# Designing a nanobody against a DUF4102 domain-containing protein

Target, from Gammaproteobacteria: MKLCARQVAASRPMVTPYKMTDGGGLYLEVNTNGSKAWRMKYRFGGKEKRLSFGMYPLVSLADAPIIFRRVSHEYIYGSKKY

Starting nanobody: QVQLVESGGGVVQPGRSLRLSCAASGSTSKINVMGWYRQAPGKQRELVASIIIIINSINYADSVKGRFTISRDNSKNTMYLQMNSLKPEDTAVYYCYANNIGDVTGPGEKSDSYWGQGTQVTVSS

The site spans target strand residues R39 and R50 to G54, loop residues M55 and L58, and a helical face from D63 to Y75. Numbering is sequential along each chain, rather than by an antibody scheme. All structures here are modeled, so every effect on binding is a prediction. Mutations are always in the nanobody, and each trial is compared with the reference, the best design so far.

## Trial 1

Q: Consider I55R + N99G + I101Y + G102R. Does it raise, lower, or preserve predicted binding?

A: It lowers it sharply. In CDR2, I55 lies against target D63, I66 and I67, whereas arginine meets Y82 instead. In CDR3, Y101 trades target L51 for I67 and V71. The nanobody shifts, and its V33 and Y37 leave target L58.

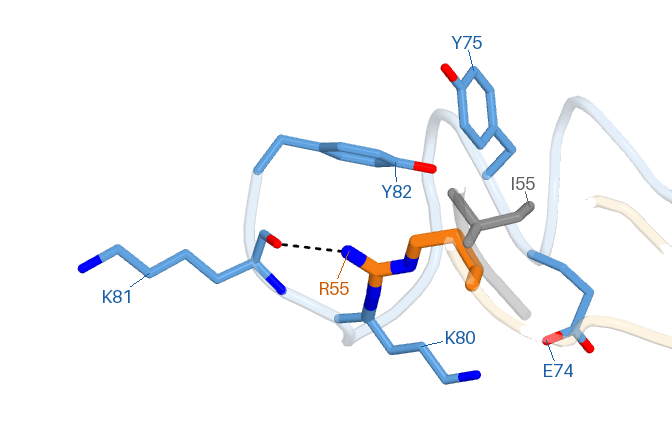
I55R near target E74, Y75 and Y82, with the old binder laid onto the new pose (old side chain gray, new orange, target blue). Only one of the repeated predictions is pictured each time, with dashes for its possible hydrogen bonds; a bond that most other predictions lack is treated as absent in the text.

## Trial 2

Q: If we make S57K + I101M + G108L, do we lose predicted affinity?

A: Yes, it falls. K57 turns a hydrogen bond with target D63 into a salt bridge, and M101 still covers L51 and F53. However, L108 loses glycine's backbone hydrogen bonds to target E29 and N31, possibly outweighing the new charge pair.

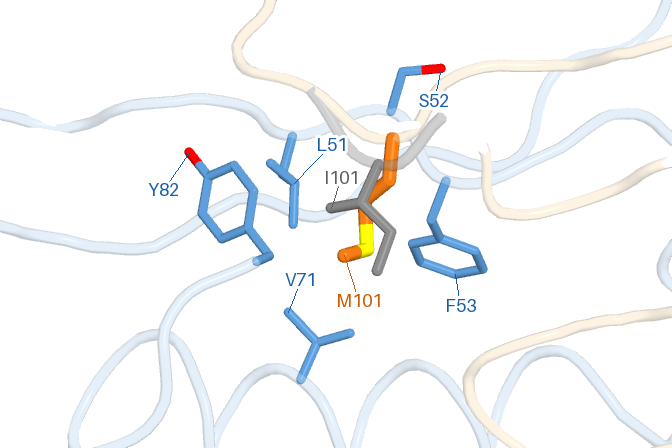
I101M with target L51, F53 and Y82.

## Trial 3

Q: Is it true that I101P + T105V + S111I would leave binding unaffected?

A: No, predicted binding drops steeply, and no reliable pose emerges. Proline replaces the isoleucine covering target L51 and F53. It might distort the neighboring CDR3 backbone, which pairs with the target strand.

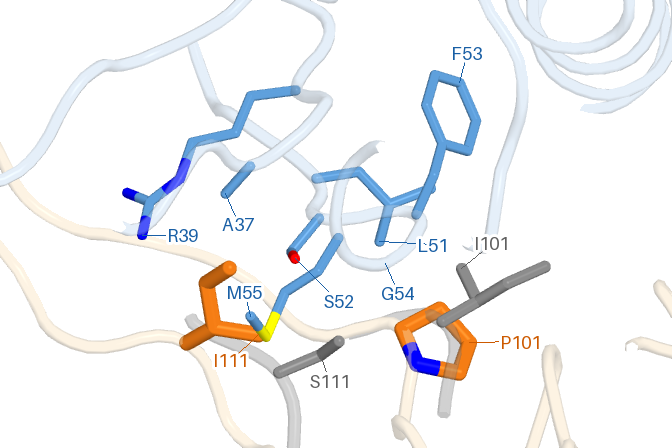
I101P + S111I with target L51, S52 and F53.

## Trial 4

Q: Is the predicted effect of N32R + N99Y + G108L enhancing, neutral, or detrimental?

A: Strongly detrimental. Y99 gains contact with target S52, F53 and G54. R32 in CDR1 forms a salt bridge with target E74 but gives up a hydrogen bond to F53's backbone, while L108 again loses its bonds to E29 and N31. Either loss could contribute.

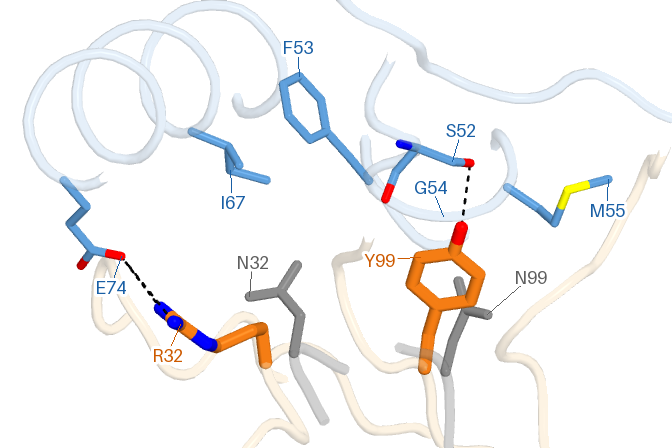
N99Y + N32R with target S52, F53 and E74.

## Trial 5

Q: Consider S50I + G102W + V104Q. What happens to predicted binding?

A: It falls greatly, with no dependable pose. In the reference, G102 and V104 pair backbone to backbone with target S52 and R50, and S50 touches target L58. Larger side chains may crowd these positions.

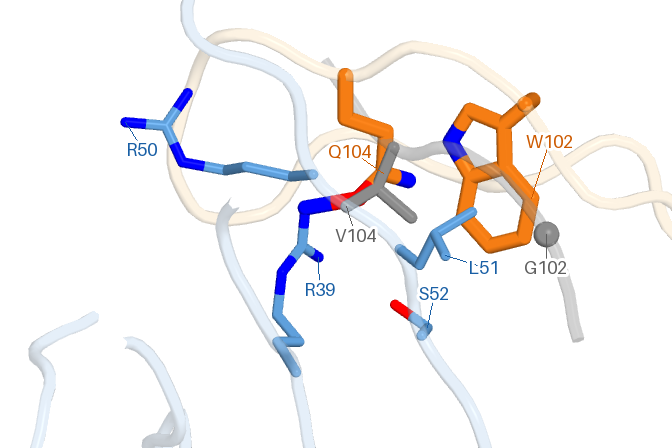
V104Q + G102W with target R39 and R50 to S52.

## Trial 6

Q: If we make S50L + I52T + I54T, do we lose predicted affinity?

A: Yes, a great deal. L50 still meets target L58, but T52 loses V59 and D63, and T54 swaps packing on I67, R70 and V71 for a backbone hydrogen bond. Small, polar threonines probably cover this largely hydrophobic face poorly.

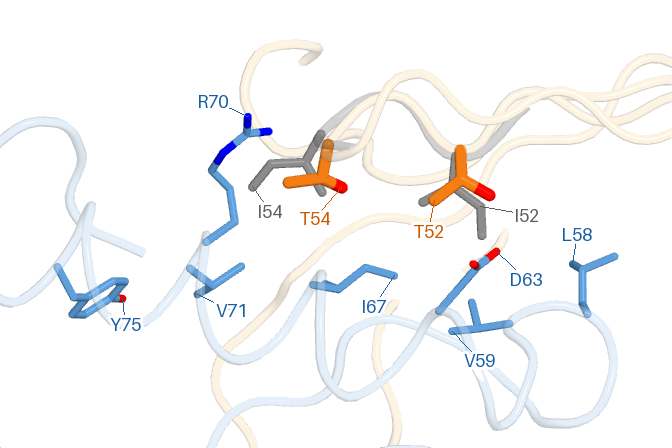
I54T + I52T with target V59, I67, R70 and V71.

## Trial 7

Q: Would Y97F + G106Q + P107K leave binding unaffected?

A: No, predicted binding drops. F97 keeps its contact with target L58, but Q106 loses a backbone hydrogen bond to R39 and K107 leaves P17. Glycine and proline may help shape this CDR3 turn.

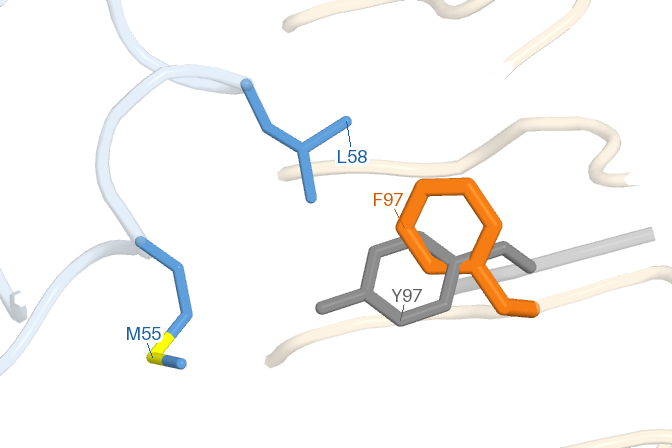
Y97F with target M55 and L58.

## Trial 8

Q: Classify the predicted effect of N99Y: enhancing, neutral, or detrimental?

A: Enhancing, and this becomes the reference. Asparagine only grazes the target, whereas tyrosine lies across S52 through M55 and hydrogen-bonds to S52. Its broad ring plausibly fills unused space over G54, which has no side chain. The setback in trial 4 therefore probably comes from the accompanying mutations.

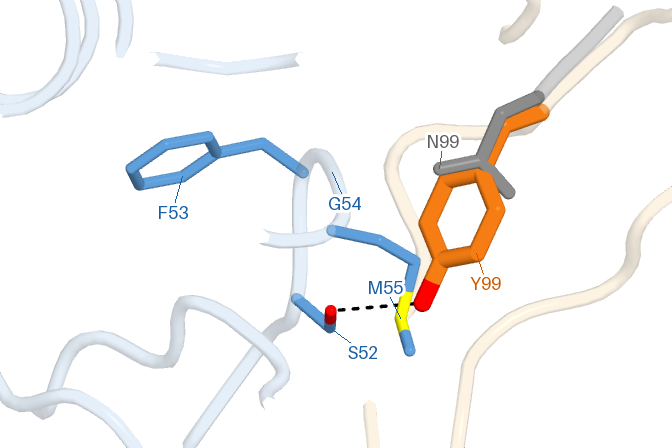
N99Y with target S52 through M55.

## Trial 9

Q: Consider Y99L + D103N + G108L. Does it raise, lower, or preserve predicted binding?

A: It lowers it severely, leaving no trustworthy pose. The changes remove Y99's ring and hydroxyl, the charge that pairs D103 with target K80 and K81, and G108's flexibility. Their separate costs are unknown.

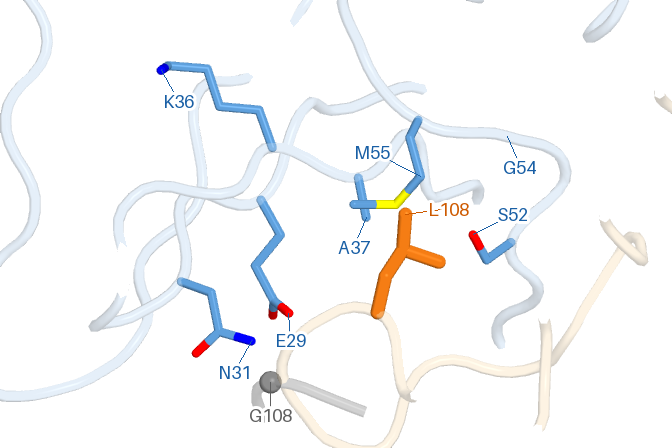
G108L near target E29 and N31, with the variant laid onto the earlier design's pose.

## Trial 10

Q: If we make Y99V + I101V + K110T, do we lose predicted affinity?

A: Yes, heavily. V101 retains target L51 and F53, and T110 retains M55. V99, however, only brushes the surface and cannot hydrogen-bond through its side chain, suggesting that valine is too small to stand in for tyrosine.

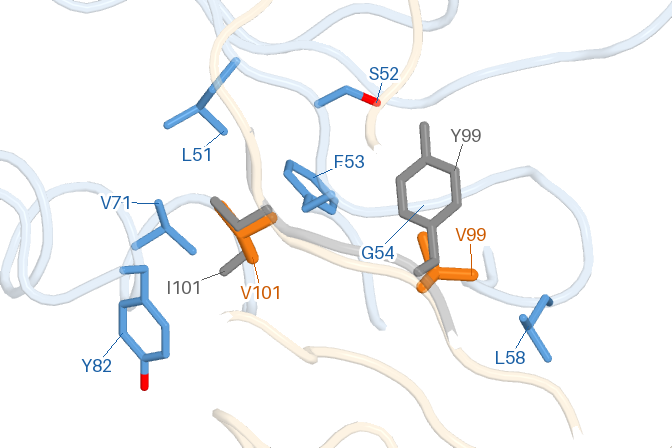
I101V + Y99V with target L51 through G54.

## Trial 11

Q: Is it true that I54V + I55A + Y97I + V104D would leave binding unaffected?

A: No, predicted binding drops markedly. I97 gains target L58, but V54 loses V71 and A55 hardly reaches the helix. D104 keeps its backbone bond to target R50 while losing packing on R39, R50 and L51. Reduced nonpolar coverage is a likely cause.

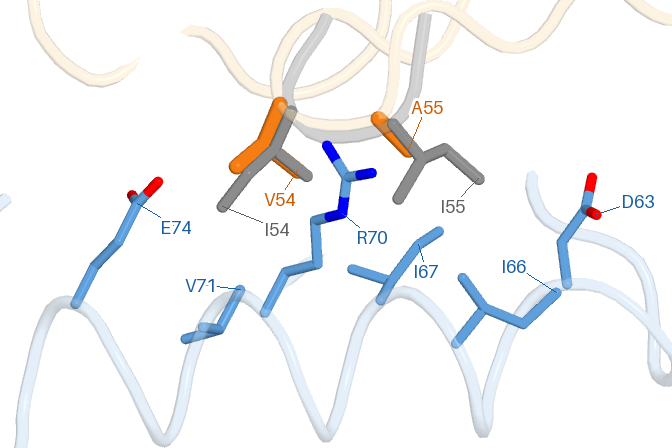
I54V + I55A with target I66, I67, R70 and V71.

## Trial 12

Q: Is the predicted effect of N32I + I52R + I54V + Y99E enhancing, neutral, or detrimental?

A: Very detrimental, with no convincing pose. I32 cannot make asparagine's hydrogen bond to target F53. Charges also replace I52, beside target V59 and I67, and Y99, over F53 and G54, where burying them is probably costly.

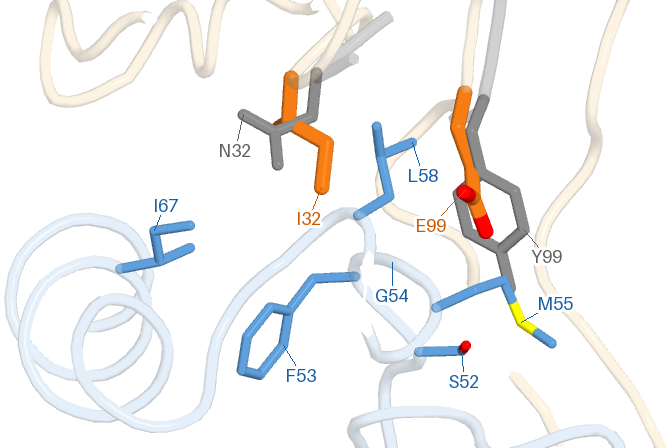
Y99E + N32I with target S52 through M55.

## Trial 13

Q: Consider S57K + D103E + E109D + S113E. What happens to predicted binding?

A: It rises, and all four mutations join the reference. K57 forms a salt bridge with target D63, E113 gains contact with M55, and D109 preserves the backbone bond to R39. E103 loses aspartate's links to target Y42, K80 and K81, so these appear dispensable. No single mutation can be credited.

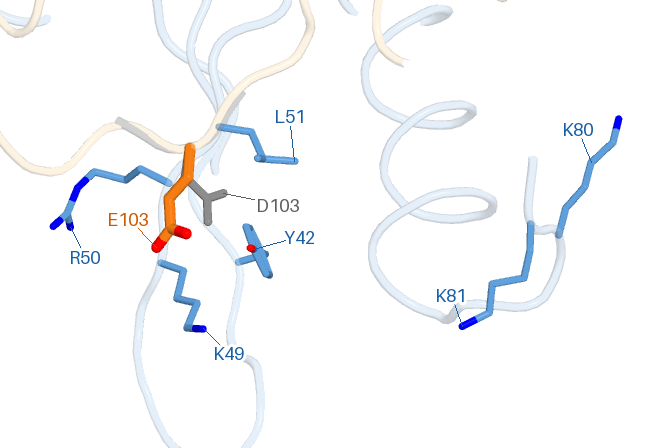
D103E with target Y42, K49, K80 and K81.

## Trial 14

Q: If we make K30R + N100L + D112N, do we lose predicted affinity?

A: No, we gain it, and this becomes the reference. R30 touches target Y75 more lightly than lysine does, while L100 and N112 merely skim the strand around S52. These contacts do not explain the gain.

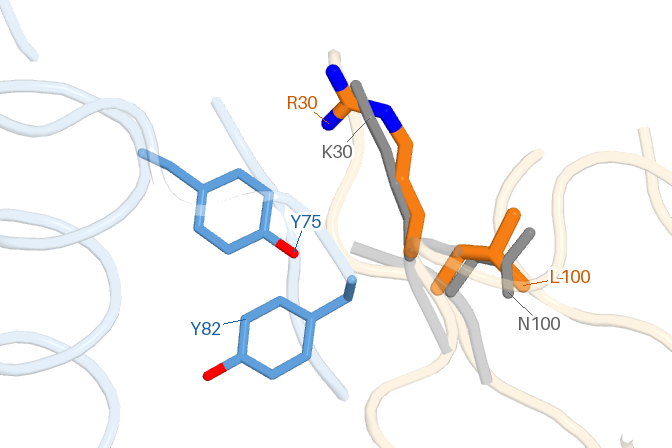
K30R + N100L with target Y75 and Y82.

## Trial 15

Q: Would R30A + Y99R + I101P + V104I leave binding unaffected?

A: No, predicted binding drops far. R99 keeps the hydrogen bond to target S52 but loses packing on S52 and M55, and P101 leaves F53 and V71. I104 retains most of valine's contacts. The hydrogen bond seems insufficient without the surrounding packing.

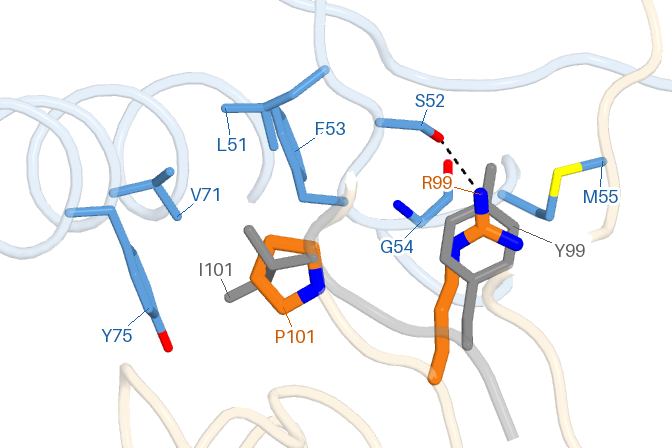
Y99R + I101P with target S52, F53, M55 and V71.

## Trial 16

Q: Classify the predicted effect of S29L + Y99L + T105E: enhancing, neutral, or detrimental?

A: Detrimental. L29, like serine, scarcely reaches target Y75, and E105 adds a backbone bond to R50. L99 covers target F53 through M55 but loses S52, while nanobody Y37 and Y97 leave L58. Leucine appears an incomplete substitute for tyrosine.

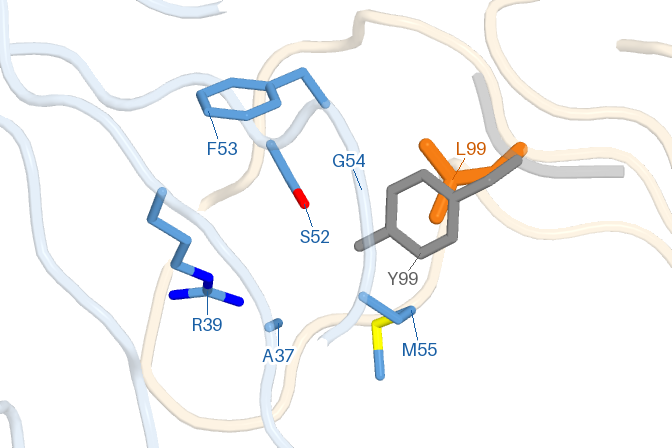
Y99L with target S52 through M55.

## What this target wants

The best design comes from trial 14 and carries K30R + S57K + N99Y + N100L + D103E + E109D + D112N + S113E. It is predicted to bind far better than the start, with a confidently modeled interface.

Final nanobody: QVQLVESGGGVVQPGRSLRLSCAASGSTSRINVMGWYRQAPGKQRELVASIIIIINKINYADSVKGRFTISRDNSKNTMYLQMNSLKPEDTAVYYCYAYLIGEVTGPGDKSNEYWGQGTQVTVSS

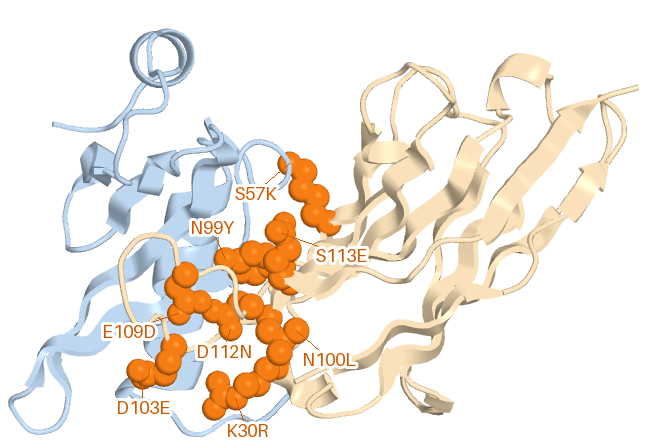
The final complex, with the target pale blue, the nanobody pale orange and mutated side chains as orange spheres.

The predictions favor tyrosine at nanobody position 99, offering a ring and a hydrogen bond to the target's S52 to M55 stretch. This is the only mutation tested alone, so the other preferences are less certain.

They also favor isoleucines at 52, 54, 55 and 101 against the target's hydrophobic loop, helix and F53, with nanobody V33, Y37, L47, S50 and Y97 surrounding target L58. Nanobody G102 and V104 pair with the target strand, N32 bonds to F53's backbone, and K57 complements D63.

Designs fare worse when they shrink or add charge to the hydrophobic positions, put proline at 101, or replace the glycines at 102, 106 and 108 with bulky residues.